# Nanobody design against a Streptomyces acyl carrier protein

The starting design was a nanobody (VHH) that sat with its CDR loops against the helices and adjoining loops of its target, an acyl carrier protein from Streptomyces. All structures and binding outcomes given here were computed by prediction rather than measured.

Target sequence: MSADMFTIDILRRILLEGAGADDEAAITGDISQMSFEELGYDSLAALETGARIGREYGLELEDSTILDTDTLGELVTSVNQQIQALRTV

Starting nanobody: QVQLVESGGGLVQAGGSLRLSCAASRSNVRLLLVGWYRQAPGKQRELVADIFIGGITNYADSVKGRFTIARDNAKNTAYLQMNSLKPEDTAVYYCNANVQYEGRQHLWGQGTQVTVSS

This is the structural model for those sequences.
Amino acid sequence: MSADMFTIDILRRILLEGAGADDEAAITGDISQMSFEELGYDSLAALETGARIGREYGLELEDSTILDTDTLGELVTSVNQQIQALRTV
Amino acid sequence: QVQLVESGGGLVQAGGSLRLSCAASRSNVRLLLVGWYRQAPGKQRELVADIFIGGITNYADSVKGRFTIARDNAKNTAYLQMNSLKPEDTAVYYCNANVQYEGRQHLWGQGTQVTVSS
Repeated sequence: MSADMFTIDILRRILLEGAGADDEAAITGDISQMSFEELGYDSLAALETGARIGREYGLELEDSTILDTDTLGELVTSVNQQIQALRTV
Repeated sequence: QVQLVESGGGLVQAGGSLRLSCAASRSNVRLLLVGWYRQAPGKQRELVADIFIGGITNYADSVKGRFTIARDNAKNTAYLQMNSLKPEDTAVYYCNANVQYEGRQHLWGQGTQVTVSS
């Protein structure tokens, strides 16, 4: 039960919910080593993605958590650290 | 203060079903993360299932396919539907939640006994 609660597959779903049909091909593969910039996201789109994550998990993600990550895999790690805080205290 | 109020436990024959409920004692409470842990005599407490405010769920391997967690945000209530119950499911089930009510609070229910007879 200590497995990560937020996964790259969940992130992909959230990205797909924000994209039109023509954008889906960019995010169907392994995106864990990609950045928001490589996916074509500007800072506002990246922050909106963070806001969607926060709404689903009941988190208040700092803008720096979203904007300072180099890869989507790092973002997943950071979000899971905050999810664990919901469970422990 | 906010409390979690649990109900739905009891004695049931193996193969039967029970539904547990966990409700917040106050209005205007948001259940950010809510779920059940269980503890059998002499064993460590373990997570059974939980559900985030956005609806993402997690289950212990031992209950996947048999238990379903759901939530009704209008009633500030979570439900654990327990089907195909086995004697090894016998335990005290504790609701646990992280809530938003005048700030964030982490709450435990008092527990409800589930006993599954063979």

Residues are numbered sequentially along each chain, not by an antibody scheme. Those of the target are always marked as such.

CDR2 supplied much of the starting interface. Phe52 lay against target Met5, Tyr57 and Ile83, with Ile56 also on target Tyr57 and Asn58 on target Met5. Asp50 formed a salt bridge with target Arg87, and Gly54 made a backbone hydrogen bond with target Glu56. From CDR1, Leu33 rested on target Arg87. In CDR3, Asn98 and Arg104 hydrogen-bonded to the backbone of target Leu86 and Gly58, respectively, and His106 touched target Thr88.

Each mutant was made from, and compared with, the best design up to that point, called the reference. The starting design was the first reference.

1. With H106Y, the predicted association of the nanobody with the target deteriorated. His106 in CDR3 had rested against target Thr88, near the end of that chain, whereas the tyrosine mutant could not be placed reliably on the target. The longer ring may have fitted this edge of the site poorly, but there were no dependable new contacts to confirm it.

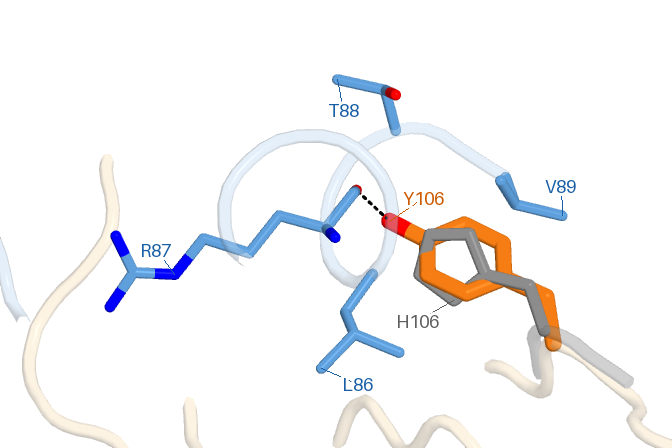
H106Y near target Leu86, Arg87, Thr88 and Val89, with the old side chain in gray, the new one in orange and the target's residues in blue. Only one of the repeated predictions is pictured each time, with dashes for its possible hydrogen bonds; the text counts only contacts that most of the models share.

2. With L32F in place, modelled binding was weaker than for the reference. Leu32 in CDR1 had only grazed target Tyr57 and Gly58, and with phenylalanine the position of the nanobody became uncertain. A large, rigid ring may have been hard to accommodate so close to the target backbone.

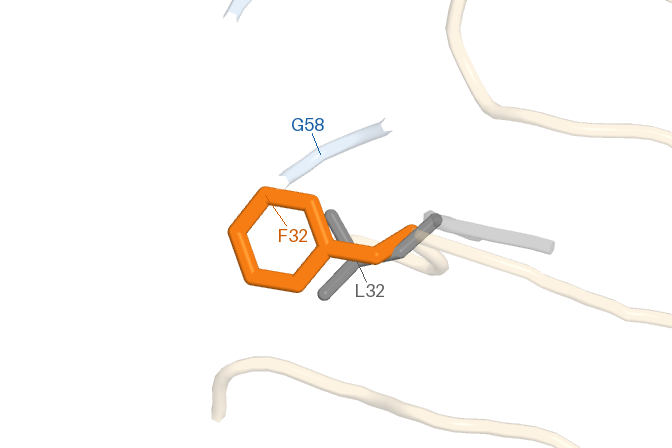
Close-up of L32F beside target Gly58.

3. According to the prediction, F52M decreased binding. Phe52 in CDR2 had covered the hydrophobic patch formed by target Met5, Tyr57 and Ile83, and no trustworthy complex emerged for the mutant. Methionine is also hydrophobic, but its unbranched, flexible chain may have offered the patch a less definite shape.

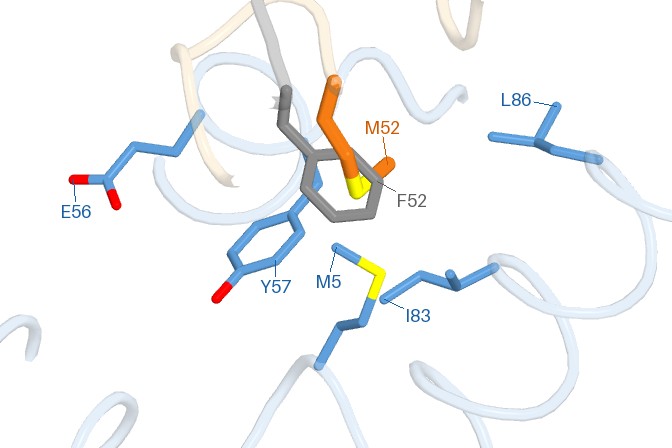
Position 52 in F52M, shown with target Met5, Glu56, Tyr57, Ile83 and Leu86.

4. The I56M/N98G mutant, set against the reference, was a weaker predicted binder. Ile56 in CDR2 had leaned on target Tyr57, while Asn98 in CDR3 had touched target Leu86 and hydrogen-bonded to its backbone. The mutant had no well-defined placement. Glycine cannot make a side-chain hydrogen bond and may have loosened CDR3, but its effect could not be separated from that of the methionine.

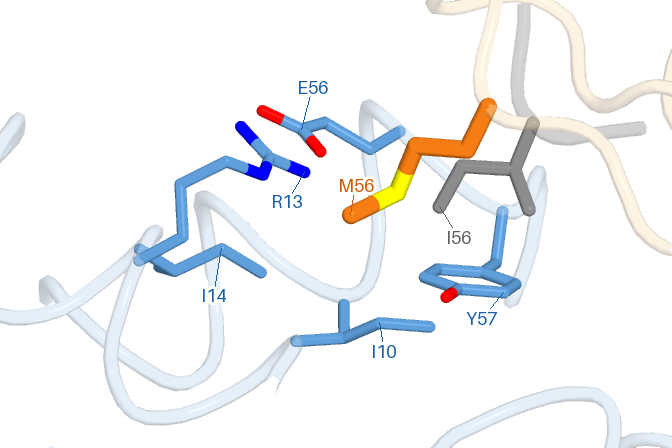
I56M among target Ile10, Arg13, Ile14, Glu56 and Tyr57.

5. Once L33S was made, the nanobody was expected to bind the target worse. Leu33 in CDR1 had lain against target Arg87, and the serine mutant was not docked with any certainty. Arginine has a long aliphatic stem that a leucine can cover, and small, polar serine probably offered it too little surface.

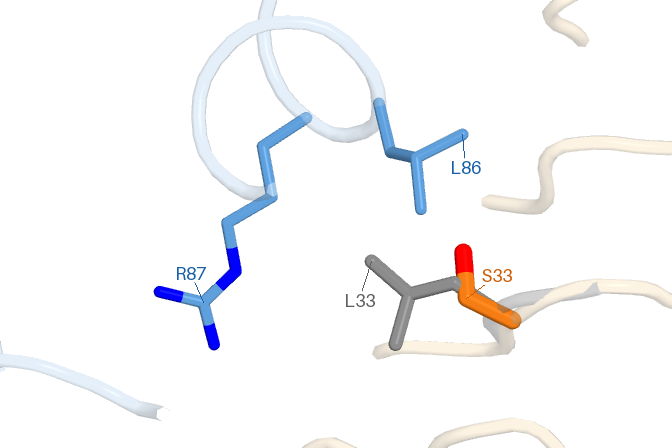
L33S laid onto the reference pose, next to target Leu86 and Arg87.

6. In the comparison of D50Y with the reference, the mutant was predicted to bind more weakly. Asp50 in CDR2 had formed the salt bridge with target Arg87, and the tyrosine mutant gave no reliable binding arrangement. The loss of the negative charge was a likely cause, perhaps compounded by the bulk of the ring.

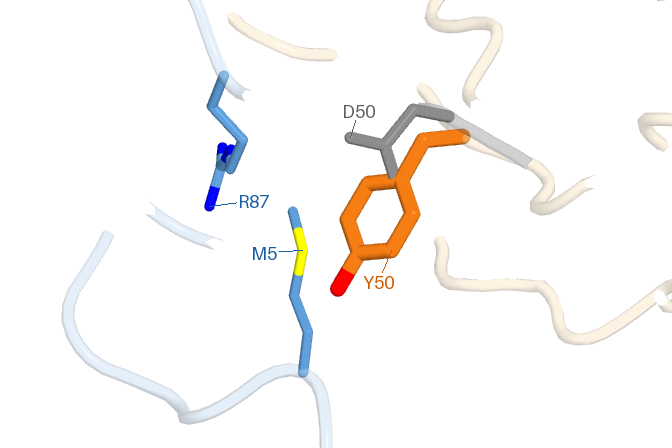
Close-up of D50Y with target Met5 and Arg87.

7. With V34I, the computed association seemed to hold. Neither valine nor isoleucine at this CDR1 position kept up any contact with the target, so the extra carbon apparently mattered little to the interface. The reference kept Val34.

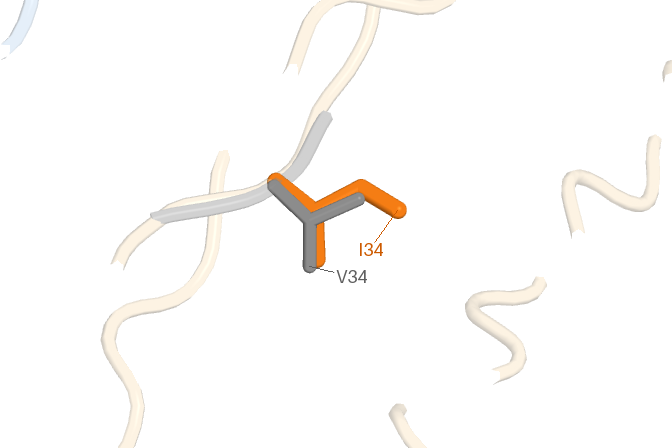
Close-up of V34I, with no target residue near enough to be drawn.

8. With L32I in place, predicted binding was stronger than for the reference. Where Leu32 had merely brushed target Tyr57 and Gly58, Ile32 settled against target Gly58 and Leu86. Phe52 also gained a contact with target Leu86. Isoleucine is the same size as leucine but branches nearer the backbone, so together with L32F this suggested that the spot called for a compact shape rather than more bulk. The mutant became the reference.

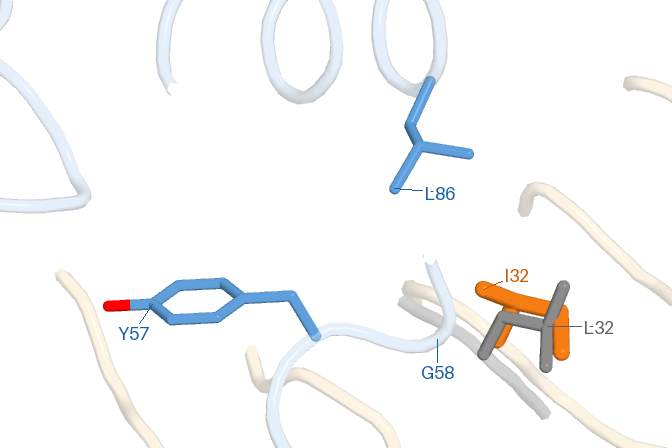
L32I alongside target Tyr57, Gly58 and Leu86.

9. According to the model, I56L/N98R greatly decreased binding. In the reference, Ile56 lay against target Glu56 and Tyr57, and Asn98 retained its contact and hydrogen bond with target Leu86. The mutant could not be positioned with confidence. Arginine would have put a long, positive side chain near target Arg87, a plausible source of trouble, although this mutant alone could not show which mutation was responsible.

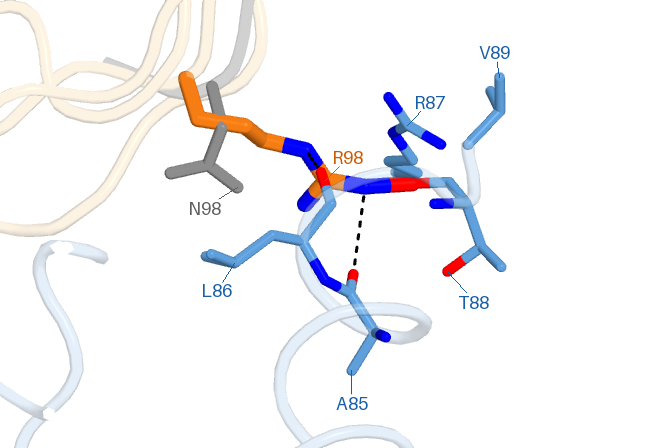
N98R beside the target stretch from Ala85 to Val89.

10. The R30E/F52L mutant, set against the reference, was a far stronger predicted binder. Position 30 in CDR1 made no lasting target contact as either arginine or glutamate. Phe52 had reached target Met5, Tyr57, Ile83 and Leu86, whereas Leu52 kept only target Tyr57 and Ile83. Ile56 gained a contact with target Met5, and the backbone hydrogen bond from Gly54 to target Glu56 dropped out. The smaller, branched leucine may have let CDR2 seat more comfortably, but the contacts did not account for so large a gain, and neither mutation was tested alone. Both were carried into the new reference.

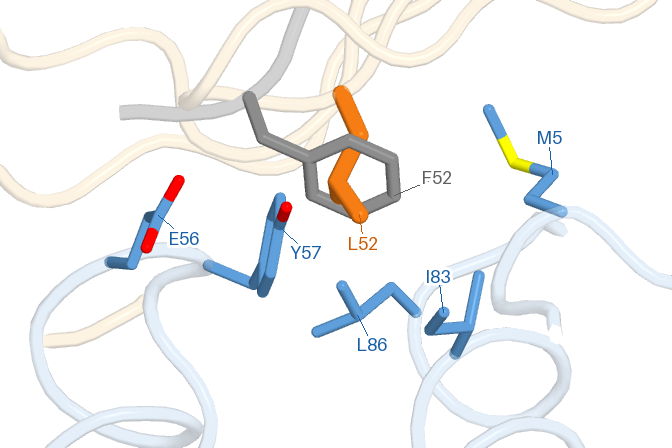
F52L facing target Met5, Glu56, Tyr57, Ile83 and Leu86.

11. Once I56L was made, the nanobody was expected to bind the target better. Ile56 had touched target Met5, Ile10 and Tyr57. Leu56 gave up target Ile10, kept the other two and added target Asp4 and Phe6. Its neighbor Thr57 gained hydrogen bonds with target Asp4, including one between the backbones, and Asp50 drew closer to target Arg87. Ile32 and Asn98 lost their packing with target Leu86, and Asn58 left target Met5. Moving the branch one carbon outward seemed to help CDR2 lie along the target's N-terminal loop. The result also cast suspicion on N98R in mutant 9, though that background differed. This mutant became the reference.

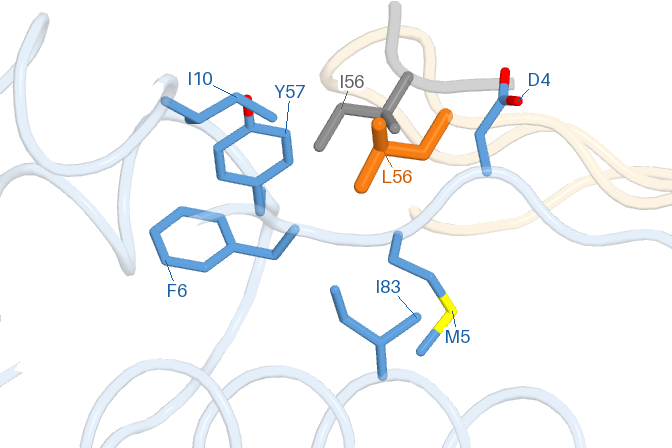
I56L surrounded by target Asp4, Met5, Phe6, Ile10, Tyr57 and Ile83.

12. Between L33F and the reference, the mutant was predicted to bind much more weakly. Phe33 touched target Leu86 and Arg87 just as Leu33 had, but Leu56 lost its contact with target Phe6. The larger ring may have nudged the nanobody away from its best fit, although the change in contacts was small for such a drop.

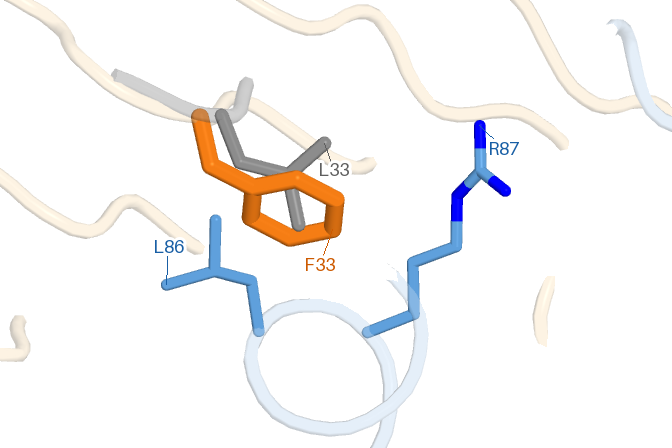
Close-up of L33F against target Leu86 and Arg87.

13. With Y59G, the modelled association stayed about the same. Tyr59 in CDR2 had made a backbone-to-backbone hydrogen bond with target Ser2, and Gly59 kept it, since such a bond needs no side chain. In the framework, Asp61 gained a hydrogen bond to the backbone of target Met1, while Lys64 lost its hydrogen bond and contact with target Ser2. These changes may have offset each other. The reference kept Tyr59.

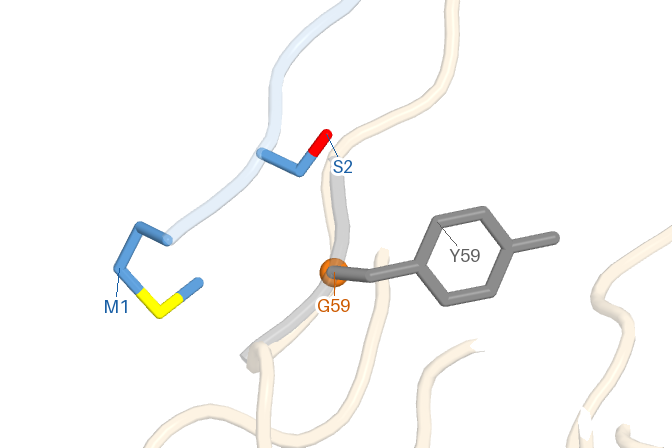
Y59G next to target Met1 and Ser2.

14. With D50T/R104H in place, computed binding was far weaker than for the reference. Asp50 had been paired with target Arg87, while Arg104 in CDR3 had formed a salt bridge with target Glu60 and a hydrogen bond to the backbone of target Gly58. No dependable complex was obtained for the mutant. Threonine is neutral, and histidine is shorter than arginine and mostly uncharged, so both salt bridges were presumably lost. The share of each mutation remained unknown.

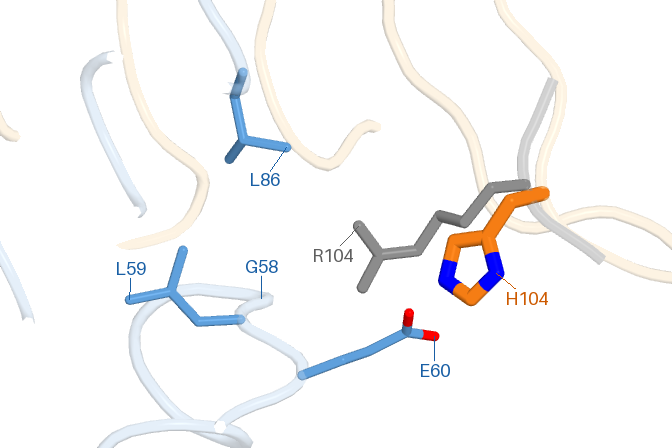
R104H superimposed on the reference pose, with target Gly58, Leu59, Glu60 and Leu86.

15. According to the prediction, L33E/Y59R sharply decreased binding. Leu33 had covered target Leu86 and Arg87, and Tyr59 had bonded to target Ser2 through the backbone. Where the mutant sat was left unresolved. Glutamate might seem a natural partner for target Arg87, but Asp50 already filled that role, and a charge would be costly to bury against target Leu86. This made L33E the likelier cause, though a contribution from Y59R could not be excluded.

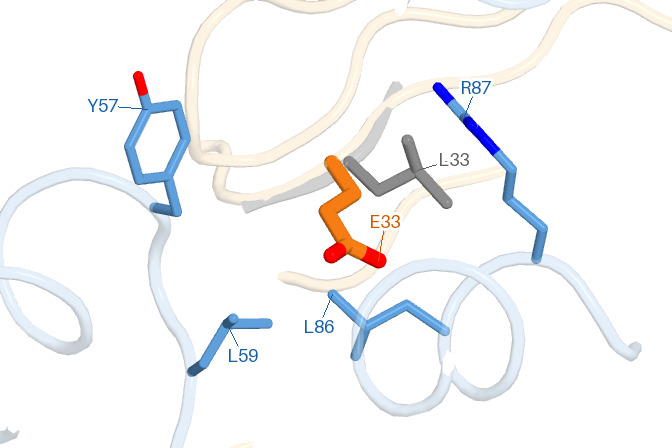
L33E overlaid on the reference pose, near target Tyr57, Leu59, Leu86 and Arg87.

16. The L33W/L52A mutant, set against the reference, was a much weaker predicted binder. Trp33 still touched target Leu86 and Arg87, but Ala52 reached only target Tyr57, losing the contact that Leu52 had with target Ile83. The nanobody also shifted. Asp50 traded its packing with target Arg87 for target Met5, and Leu56 traded target Asp4 for target Ile10. Framework Leu47 left target Met1, and Asn58 gained a hydrogen bond to the backbone of target Ala3. Added bulk at one position evidently did not make up for its removal at the other, and either could have caused the shift.

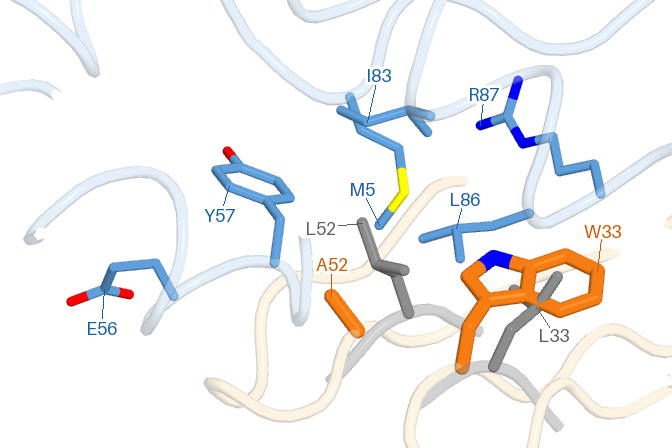
L33W and L52A with target Met5, Glu56, Tyr57, Ile83, Leu86 and Arg87.

17. Once I53G/N58D was made, the nanobody was expected to bind the target far worse. In CDR2, Ile53 had rested on target Tyr57, whereas Gly53 only skimmed target Glu56 and Tyr57. Asn58 had touched target Ala3 and Arg87, while Asp58 touched target Met1 and Ala3 and made no salt bridge with the arginine. Leu56 also lost target Phe6, and Asp61 lost target Met1. Glycine may have uncovered the tyrosine and loosened the loop, and the new charge may have been unwelcome near Asp50, but the two effects were not separated.

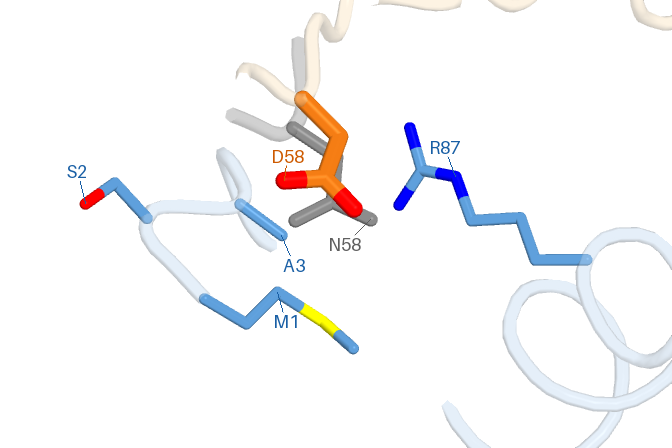
Close-up of N58D with target Met1, Ser2, Ala3 and Arg87.

The best design overall was mutant 11, which carried R30E/L32I/F52L/I56L. It was predicted to bind far better than the starting design, and its interface was modelled with confidence.

Final nanobody: QVQLVESGGGLVQAGGSLRLSCAASRSNVELILVGWYRQAPGKQRELVADILIGGLTNYADSVKGRFTIARDNAKNTAYLQMNSLKPEDTAVYYCNANVQYEGRQHLWGQGTQVTVSS

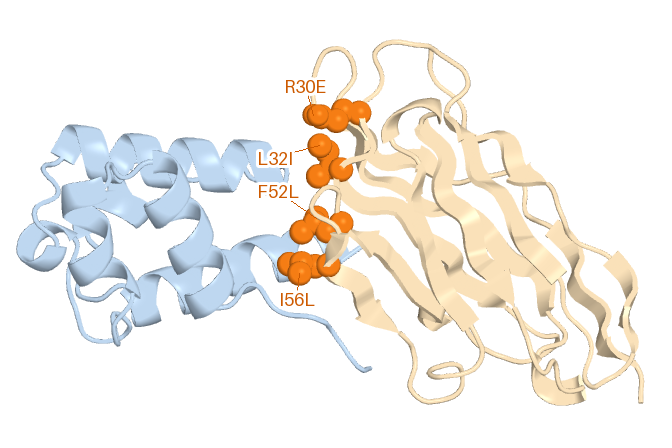
The whole final complex, with the target in pale blue, the nanobody in pale orange and the side chains that differ from the start as orange spheres.

Taken together, the predictions favored medium-sized, branched hydrophobic side chains at the center of the interface. Leu52 covered target Tyr57 and Ile83, Ile53 also met target Tyr57, and Leu56 linked that tyrosine to target Asp4, Met5 and Phe6. In CDR1, Ile32 suited target Gly58, and Leu33 suited target Leu86 and Arg87. The separate benefits of Ile32 and Leu56 were shown directly, while Leu52 was favored only in company with Glu30.

Around this core, the predictions favored keeping an acid at position 50 for target Arg87 and an arginine at position 104 for target Glu60 and the backbone of target Gly58. The final design also had backbone hydrogen bonds from Gly54, Thr57 and Tyr59 to target Glu56, Asp4 and Ser2, respectively. His106, which ended up against target Val89, was preferred to tyrosine. Positions 34 and 59 tolerated isoleucine and glycine, respectively.

The predictions argued against aromatic rings at positions 32, 33 and 50, a small or charged residue at 33, and methionine at 52. Every mutant that replaced Asn98 or reduced position 52 or 53 to alanine or glycine also fared worse, although each carried a second mutation. On this target, the predicted gains went with adjusting the shape of hydrophobic side chains while leaving the charge pairs intact.